# Swapping side chains on a minibinder for a V-type ATPase F subunit

The target is the vacuolar H+-transporting two-sector ATPase F subunit from Desulfuromonadales, or possibly one domain of it: MDIFVLGSEEVVVAFAMGGMAGRTVSDRREARDALNVDFAAEEIRLLVIEEQVAEMARDRVEALKLDPKAPLIVEVPGLSGPLEERRTPLEMVRRALGIEL

The starting binder has 73 residues: SRRRRSSGGESEEDKEEKRLEVIRKKLAQKYELIDEFLEFMSEQFKKNGGGDPELLEKFEYFADVTIEKLMSL

Modelled complex:
Amino acid sequence: MDIFVLGSEEVVVAFAMGGMAGRTVSDRREARDALNVDFAAEEIRLLVIEEQVAEMARDRVEALKLDPKAPLIVEVPGLSGPLEERRTPLEMVRRALGIEL
Amino acid sequence: SRRRRSSGGESEEDKEEKRLEVIRKKLAQKYELIDEFLEFMSEQFKKNGGGDPELLEKFEYFADVTIEKLMSL
Repeated sequence: MDIFVLGSEEVVVAFAMGGMAGRTVSDRREARDALNVDFAAEEIRLLVIEEQVAEMARDRVEALKLDPKAPLIVEVPGLSGPLEERRTPLEMVRRALGIEL
Repeated sequence: SRRRRSSGGESEEDKEEKRLEVIRKKLAQKYELIDEFLEFMSEQFKKNGGGDPELLEKFEYFADVTIEKLMSL
């Protein structure tokens, strides 16, 4: 309810499985329109933005991050290309030591 | 409601205390959102049980990344 998702259809559909509302954005005009919403009036407290959508309107995203009335903003990577970053602490240690497997 | 004559050193300590309170409230809101996010994920996963396994994997990936990003704010 307090969380809203902006991203490609793949991202929005994935979050919808968790019961979170979202809006599919496919170009810069749609990104700017989606970020021009009165988030406080919609009672949105967390805005999840796929990185490629954030890049479409980077100036607006950075301005919202500085706005005390705007929701918390987190950016998530999309599924473009293989996942080479493994974010687990064990994976990071293993890479630093040069151990594959 | 608008006495703004208080311009002593005590006024600056009041401002600092209010800033710390805002920070504490934002942290509490962040952790509440994380808990709510986890509960929604758990309930939807149980509810959908035998849903599309590929979509479920994508959901789990994005949920994990979102939580990590929230924790790093």

The target site includes a helical stretch around Val11, Phe15 and Met17, strand residues such as Ile3, Leu46 and Val74, and neighbouring loops. All structures and binding outcomes here are predictions, with no experimental measurement behind them.

Each mutant carries one swap and is compared with the incumbent, the best design so far. The first incumbent is the starting binder, which cannot be placed reliably on the target.

## S7L

What does leucine do in place of Ser7, in the binder's opening loop? The prediction hardly changes, and the starting design stays. Neither version settles on the target, so there are no dependable contacts to compare.

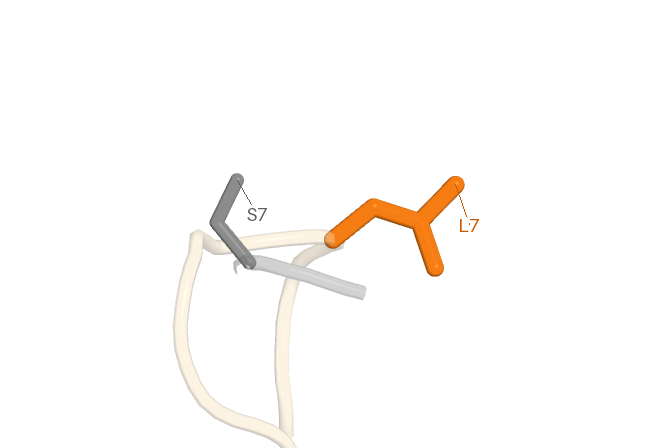
S7L, with no target residue near enough to draw; close-ups show the old side chain in gray, the new one in orange and target residues in blue. Only one of the repeated predictions is pictured each time, with dashes for its possible hydrogen bonds; the discussion ignores those that don't recur across predictions.

## F62L

How does leucine compare with Phe62 in the binder's second helix? The mutant is predicted to bind better and becomes the incumbent. The binder now has a credible pose, with Leu62 nestled against the target's Val11, Phe15 and Leu79. This hydrophobic pocket may accommodate leucine more readily than a broad, rigid ring, though the earlier placement is too uncertain to show a clash.

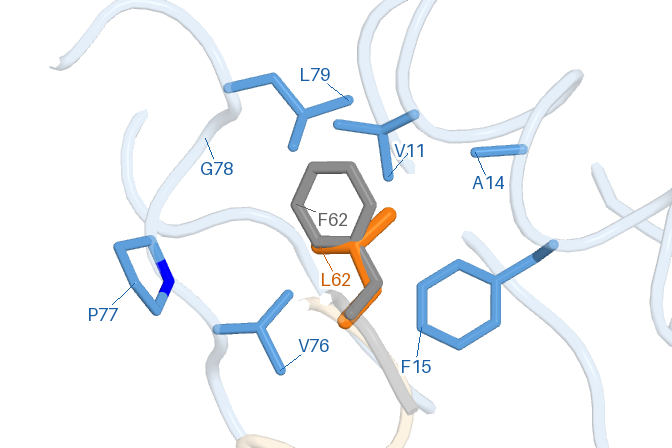
F62L with target residues including Val11, Phe15 and Leu79.

## N48Y

What happens when Asn48, in the binder's first helix, becomes tyrosine? The two come out about level in the prediction, and Asn48 stays. Asparagine only grazes the target's Met17, whereas tyrosine rests against it. Extra contact at this apparently peripheral spot brings no evident benefit.

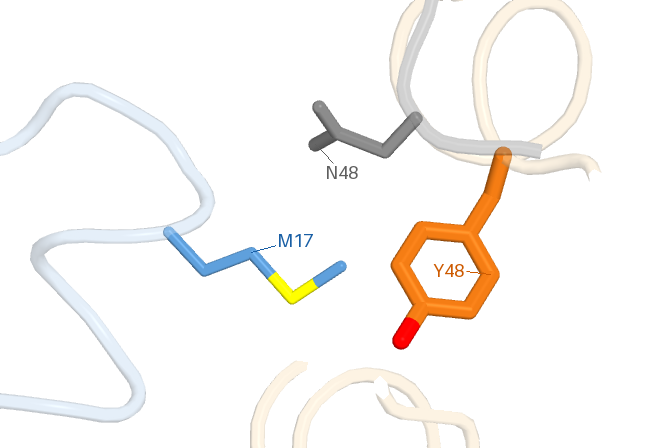
N48Y beside the target's Met17.

## K58Y

How does tyrosine fare in place of Lys58 in the second helix? It comes out far behind in the prediction and is dropped. Lys58 forms a salt bridge with the target's Glu10 and lies against Leu79, while the mutant has no reliable pose. Lysine probably suits this spot because it offers both a positive tip and a flexible hydrocarbon stem, a combination tyrosine lacks.

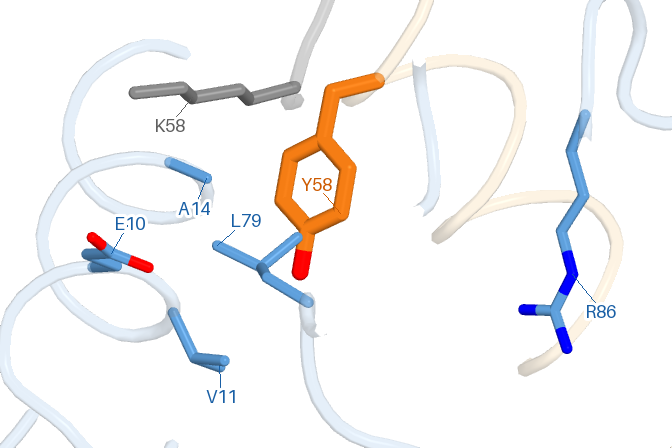
K58Y with target residues including Glu10 and Leu79.

## E57R

What follows from reversing the charge of the binder's Glu57? Predicted binding is much the same, so the incumbent stands. Glutamate leans on the target's Leu83, while arginine finds no lasting partner. Elsewhere, binder Leu62 picks up target Val76, and binder Leu73 loses target Val74. Unlike its neighbour, position 57 seems not to depend on its charge.

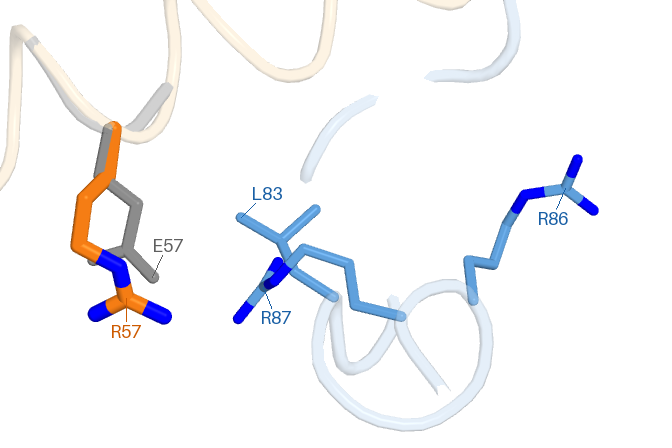
E57R near the target's Leu83, Arg86 and Arg87.

## N48D

What does aspartate do at the binder's position 48? The prediction is essentially unmoved, and the swap is not kept. The faint touch on target Met17 disappears, while binder Gln44 gains a hydrogen bond to that residue's backbone and binder Leu33 reaches target Ile3. With amide, aromatic and acidic side chains performing alike, position 48 looks permissive.

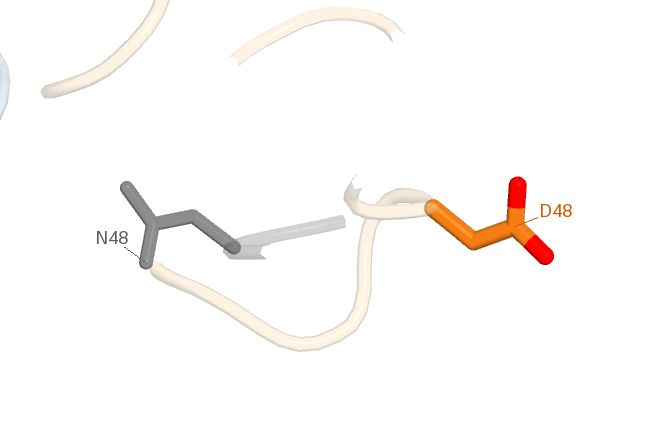
N48D, with no target residue close enough to be drawn.

## L33D

How does aspartate compare with Leu33 in the first helix? The mutant is predicted to bind worse, so leucine remains. Leu33 sits against the target's Arg45 and Leu46, and with aspartate the pose becomes uncertain. An acid might seem a natural partner for arginine, but the likelier need here is nonpolar cover for Leu46 and the arginine's stem.

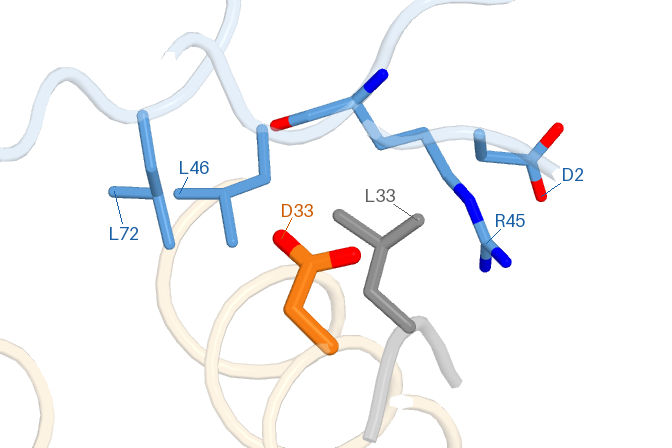
L33D with the target's Asp2, Arg45, Leu46 and Leu72.

## L56G

What happens when the second helix's Leu56 becomes glycine? Neither version leads in the prediction, and the incumbent is retained. Leucine's contact with target Met17 dwindles to a graze. Binder Gln29 and Phe59 lose target Leu72 and Met20 respectively, while binder Leu38 gains target Leu101. Leu56 appears dispensable, even though glycine generally makes helices less stable.

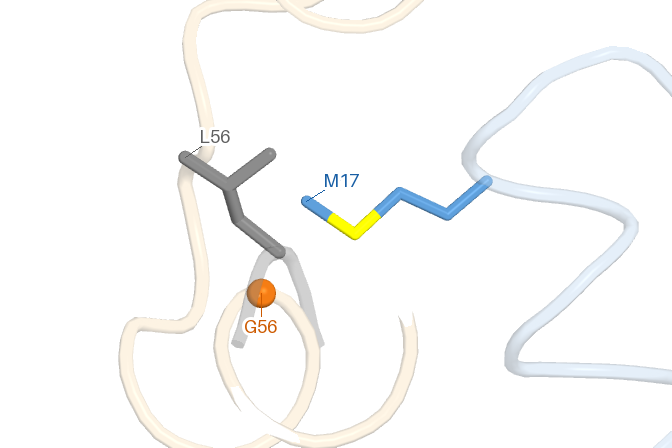
L56G beside the target's Met17.

## L70P

How does proline fare at Leu70, near the end of the second helix? Predicted binding is far worse, and the swap is discarded. Leu70 covers the target's strand residues Leu46 and Val74, whereas the mutant cannot be placed with confidence. Proline both shortens the side chain and removes a backbone hydrogen-bond donor, so lost packing, a distorted helix or both could be responsible.

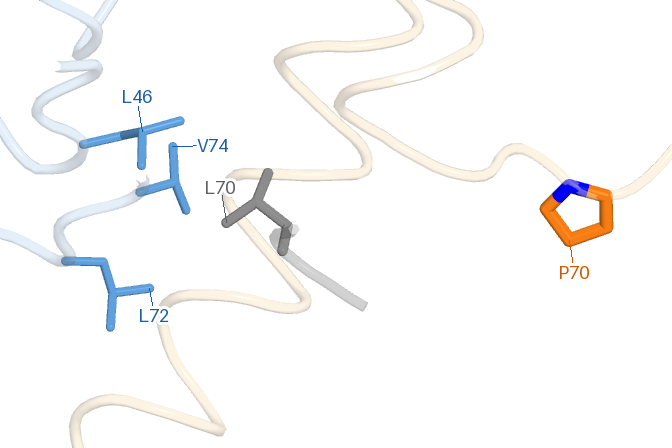
F62L's successor swap L70P is shown on the earlier pose, with the target's Leu46, Leu72 and Val74.

## F40I

What does isoleucine do in place of Phe40 in the first helix? This mutant comes out ahead in the prediction and takes over as incumbent, also carrying F62L. Phenylalanine touches the target's Met1 and Gly18, while isoleucine keeps only Gly18.

Binder Gln44 gains a hydrogen bond to the backbone of target Met17. Binder Leu33 trades target Arg45 for Ile3, and binder Gln29 leaves target Leu72. A smaller side chain may let the helix sit more comfortably. However, the same new contacts appear with N48D to no advantage, so they do not explain the result alone.

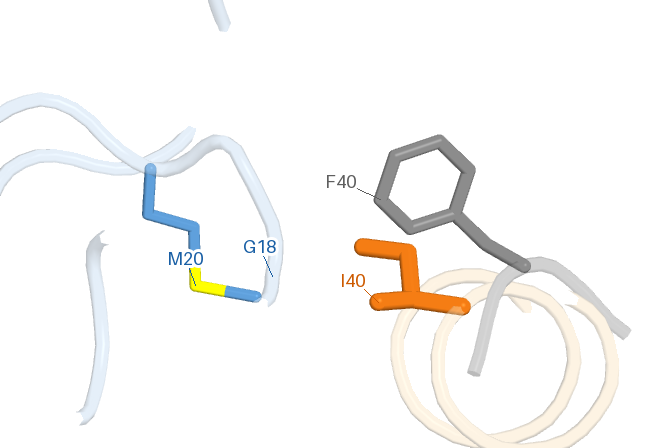
F40I with the target's Gly18 and Met20.

## L62A

How does alanine compare with the binder's Leu62? It falls far behind in the prediction, and leucine stays. Alanine still touches target Phe15 but no longer reaches Val11 or Leu79. Binder Phe59 also loses target Phe15, and Gln44 loses its hydrogen bond to the target backbone. An underfilled pocket seems to loosen the surrounding interface.

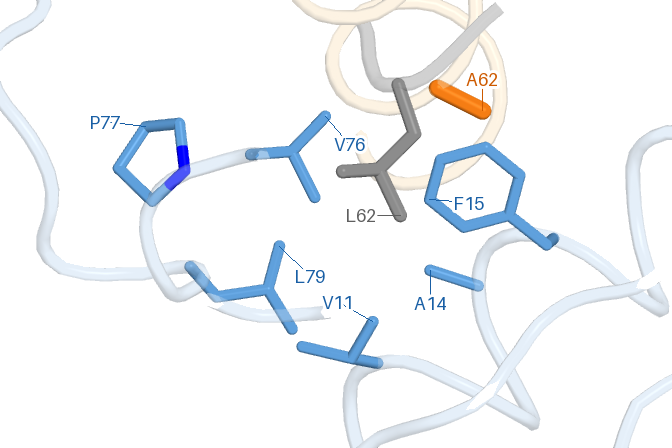
L62A among target residues including Val11, Phe15 and Leu79.

## L62I

And what of isoleucine at the same position? The mutant is predicted to bind far worse and is set aside. Leucine's fit against target Val11, Phe15 and Leu79 gives way to an unreliable pose. Isoleucine is the same size but branches closer to the backbone. Together with phenylalanine and alanine, it suggests that this pocket selects for shape as well as volume.

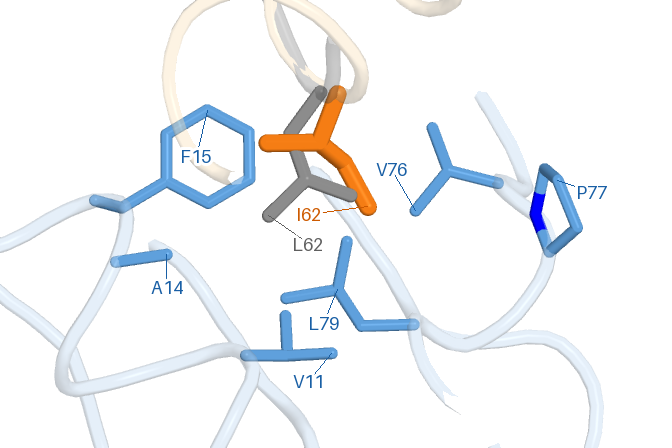
L62I with target residues including Val11, Phe15 and Leu79.

## E68M

What happens when Glu68, in the second helix, becomes methionine? The prediction is close to a tie, leaving the incumbent in place. Glutamate skims the target's Thr88, Pro89 and Leu90, and methionine skims only Pro89. Binder Lys69 gains a hydrogen bond to the backbone of target Glu75, while binder Val65 loses target Pro77. Position 68 probably buries too little surface for hydrophobicity to matter.

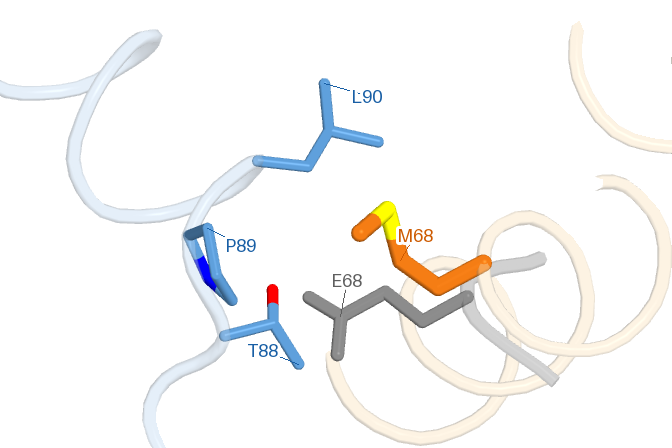
E68M near the target's Thr88, Pro89 and Leu90.

## L38M

How does methionine fare in place of the first helix's Leu38? Predicted binding stays about the same, and Leu38 is retained. Neither side chain keeps a steady hold on the target, so this conservative swap has little at the interface to alter.

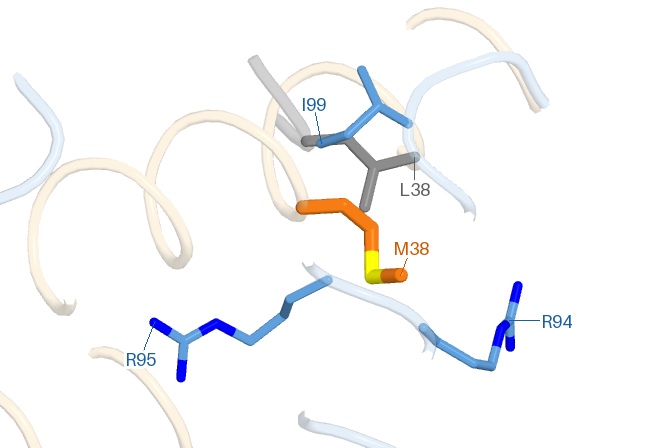
L38M with the target's Arg94, Arg95 and Ile99.

## E36M

What does methionine do in place of Glu36 in the same helix? The mutant comes out far ahead in the prediction, and E36M joins the incumbent's F62L and F40I. Glutamate puts a negative charge close to the target's Asp2. Methionine instead lies against Asp2 and Ile3, plausibly replacing repulsion with useful packing.

The pose also shifts. Binder Arg19 and Val22 reach target Leu66, and Val22 also meets Pro68. Meanwhile binder Leu33, Phe37 and Ile40 lose target Ile3, Leu46 and Gly18 respectively. The predicted gain may therefore owe something to the reseated helix as well.

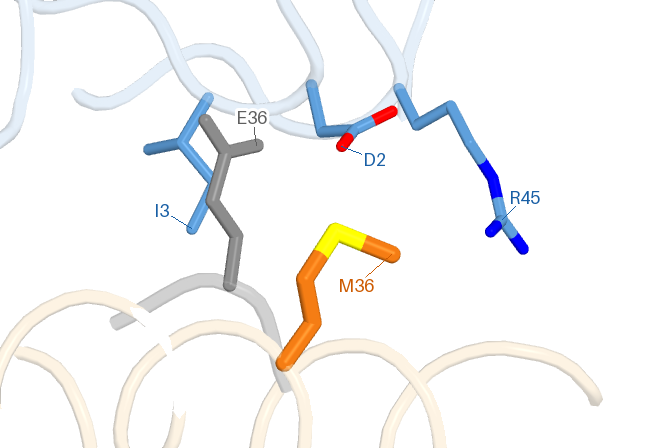
E36M with the target's Asp2, Ile3 and Arg45.

## F37M

How does methionine compare with the neighbouring Phe37? The mutant is predicted to bind worse, so phenylalanine stays. The ring spans the target's Ile3, Phe15 and Met20, but methionine misses Phe15. The pose shifts, bringing binder Ile40 onto target Gly18 and binder Gln44 onto target Met17, while Arg19 and Val22 lose their hold around target Leu66 and Pro68. The aromatic ring probably helps set the position of the whole helix.

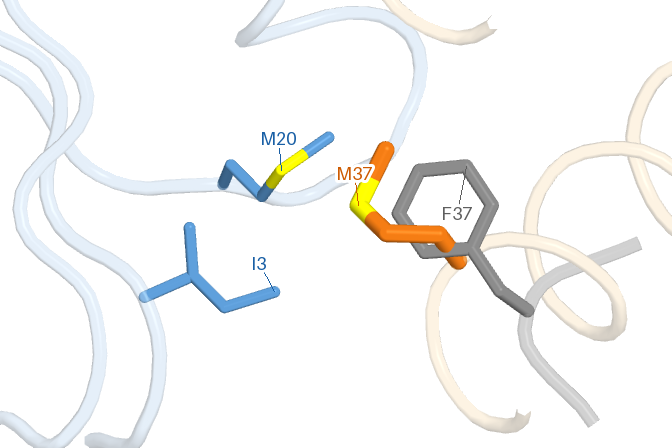
F37M beside the target's Ile3 and Met20.

## R19A

What happens when Arg19, early in the first helix, becomes alanine? There is no clear difference in the prediction, and the incumbent holds. Arginine rests on the target's Leu66, which alanine only brushes, and binder Thr66 gains contact with target Val76. The arginine contact thus appears expendable.

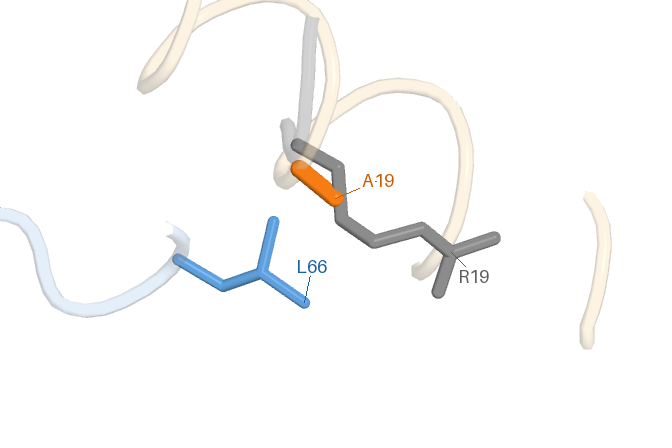
R19A next to the target's Leu66.

## L55Q

How does glutamine fare in place of Leu55 in the second helix? It runs about even in the prediction and is not adopted. Leucine touches the target's Val13, Ala14 and Met17, while glutamine keeps just Met17. Binder Lys26 also loses its packing against target Pro71. Position 55 may be exposed enough to tolerate a polar group.

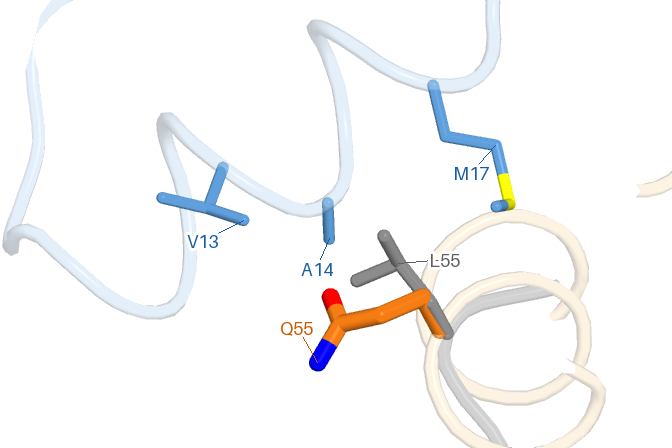
L55Q with the target's Val13, Ala14 and Met17.

## K26I

What does isoleucine do in place of Lys26 in the first helix? The mutant is predicted to bind better and becomes the incumbent. Lysine hydrogen-bonds to the target backbone at Leu64, Lys65, Asp67, Ala70 and Pro71, and lies against Pro71 and Leu72. Isoleucine keeps only the Leu72 contact.

However, binder Lys25 now hydrogen-bonds to the backbone of target Asp67 and joins binder Glu21 against target Pro68, while binder Arg19 and Ile23 leave target Leu66. Lys25 seems to take over the polar role. Burying a charged group costs hydration, which may explain why lysine's hydrogen bonds at position 26 are worth less than they look.

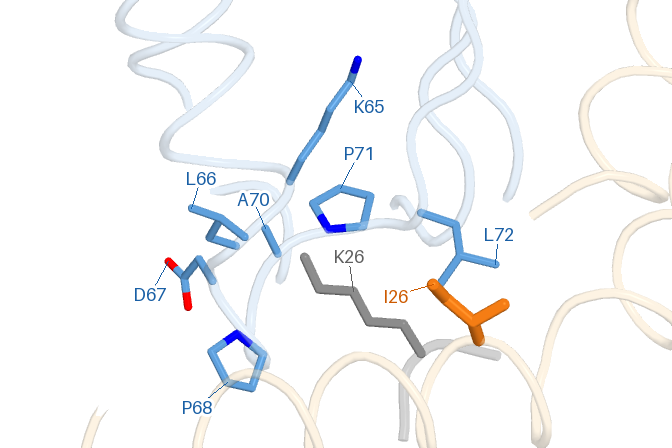
K26I with target residues including Lys65, Asp67, Pro68, Pro71 and Leu72.

## What this target wants

The best design carries K26I, E36M, F40I and F62L: SRRRRSSGGESEEDKEEKRLEVIRKILAQKYELIDMFLEIMSEQFKKNGGGDPELLEKFEYLADVTIEKLMSL

It comes out far ahead of the starting binder in the prediction, with a confidently modelled interface.

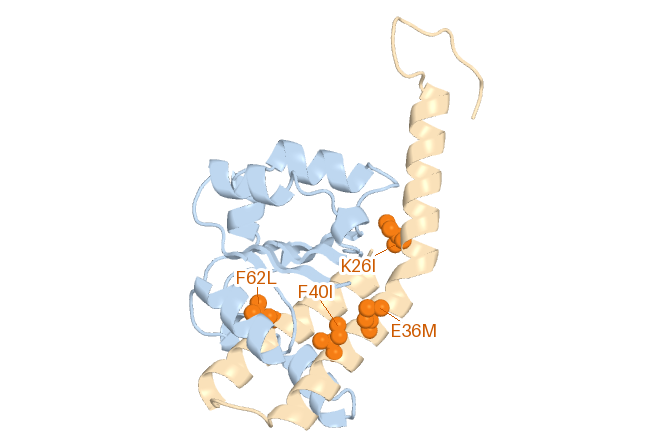
The final complex, with the target pale blue, the binder pale orange and the changed side chains as orange spheres.

On the binder's second helix, the predictions favor leucine at 62, fitted against target Val11, Phe15 and Leu79. They also favor Lys58 opposite target Glu10, and Leu70 over target Leu46 and Val74. Binder Phe59, Tyr61 and Val65 add packing in the model, though none is tested by a swap.

On the first helix, they favor a largely nonpolar face. In the final pose, Ile26 meets target Leu72, Leu33 covers Arg45, Leu46 and Leu72, and Met36 lies against Asp2. The ring of Phe37 spans target Ile3, Phe15 and Met20, and the compact Ile40 sits by Gly19 and Met20. Binder Lys25 supplies hydrogen bonds to the target's loop backbone.

Binder positions 19, 38, 48, 55, 56, 57 and 68 tolerate the swaps tried without a predicted gain. The predictions argue against acidic side chains at 33 or 36, methionine at 37, a bulky ring at 40, tyrosine at 58, proline at 70, and a larger, smaller or differently branched substitute for Leu62.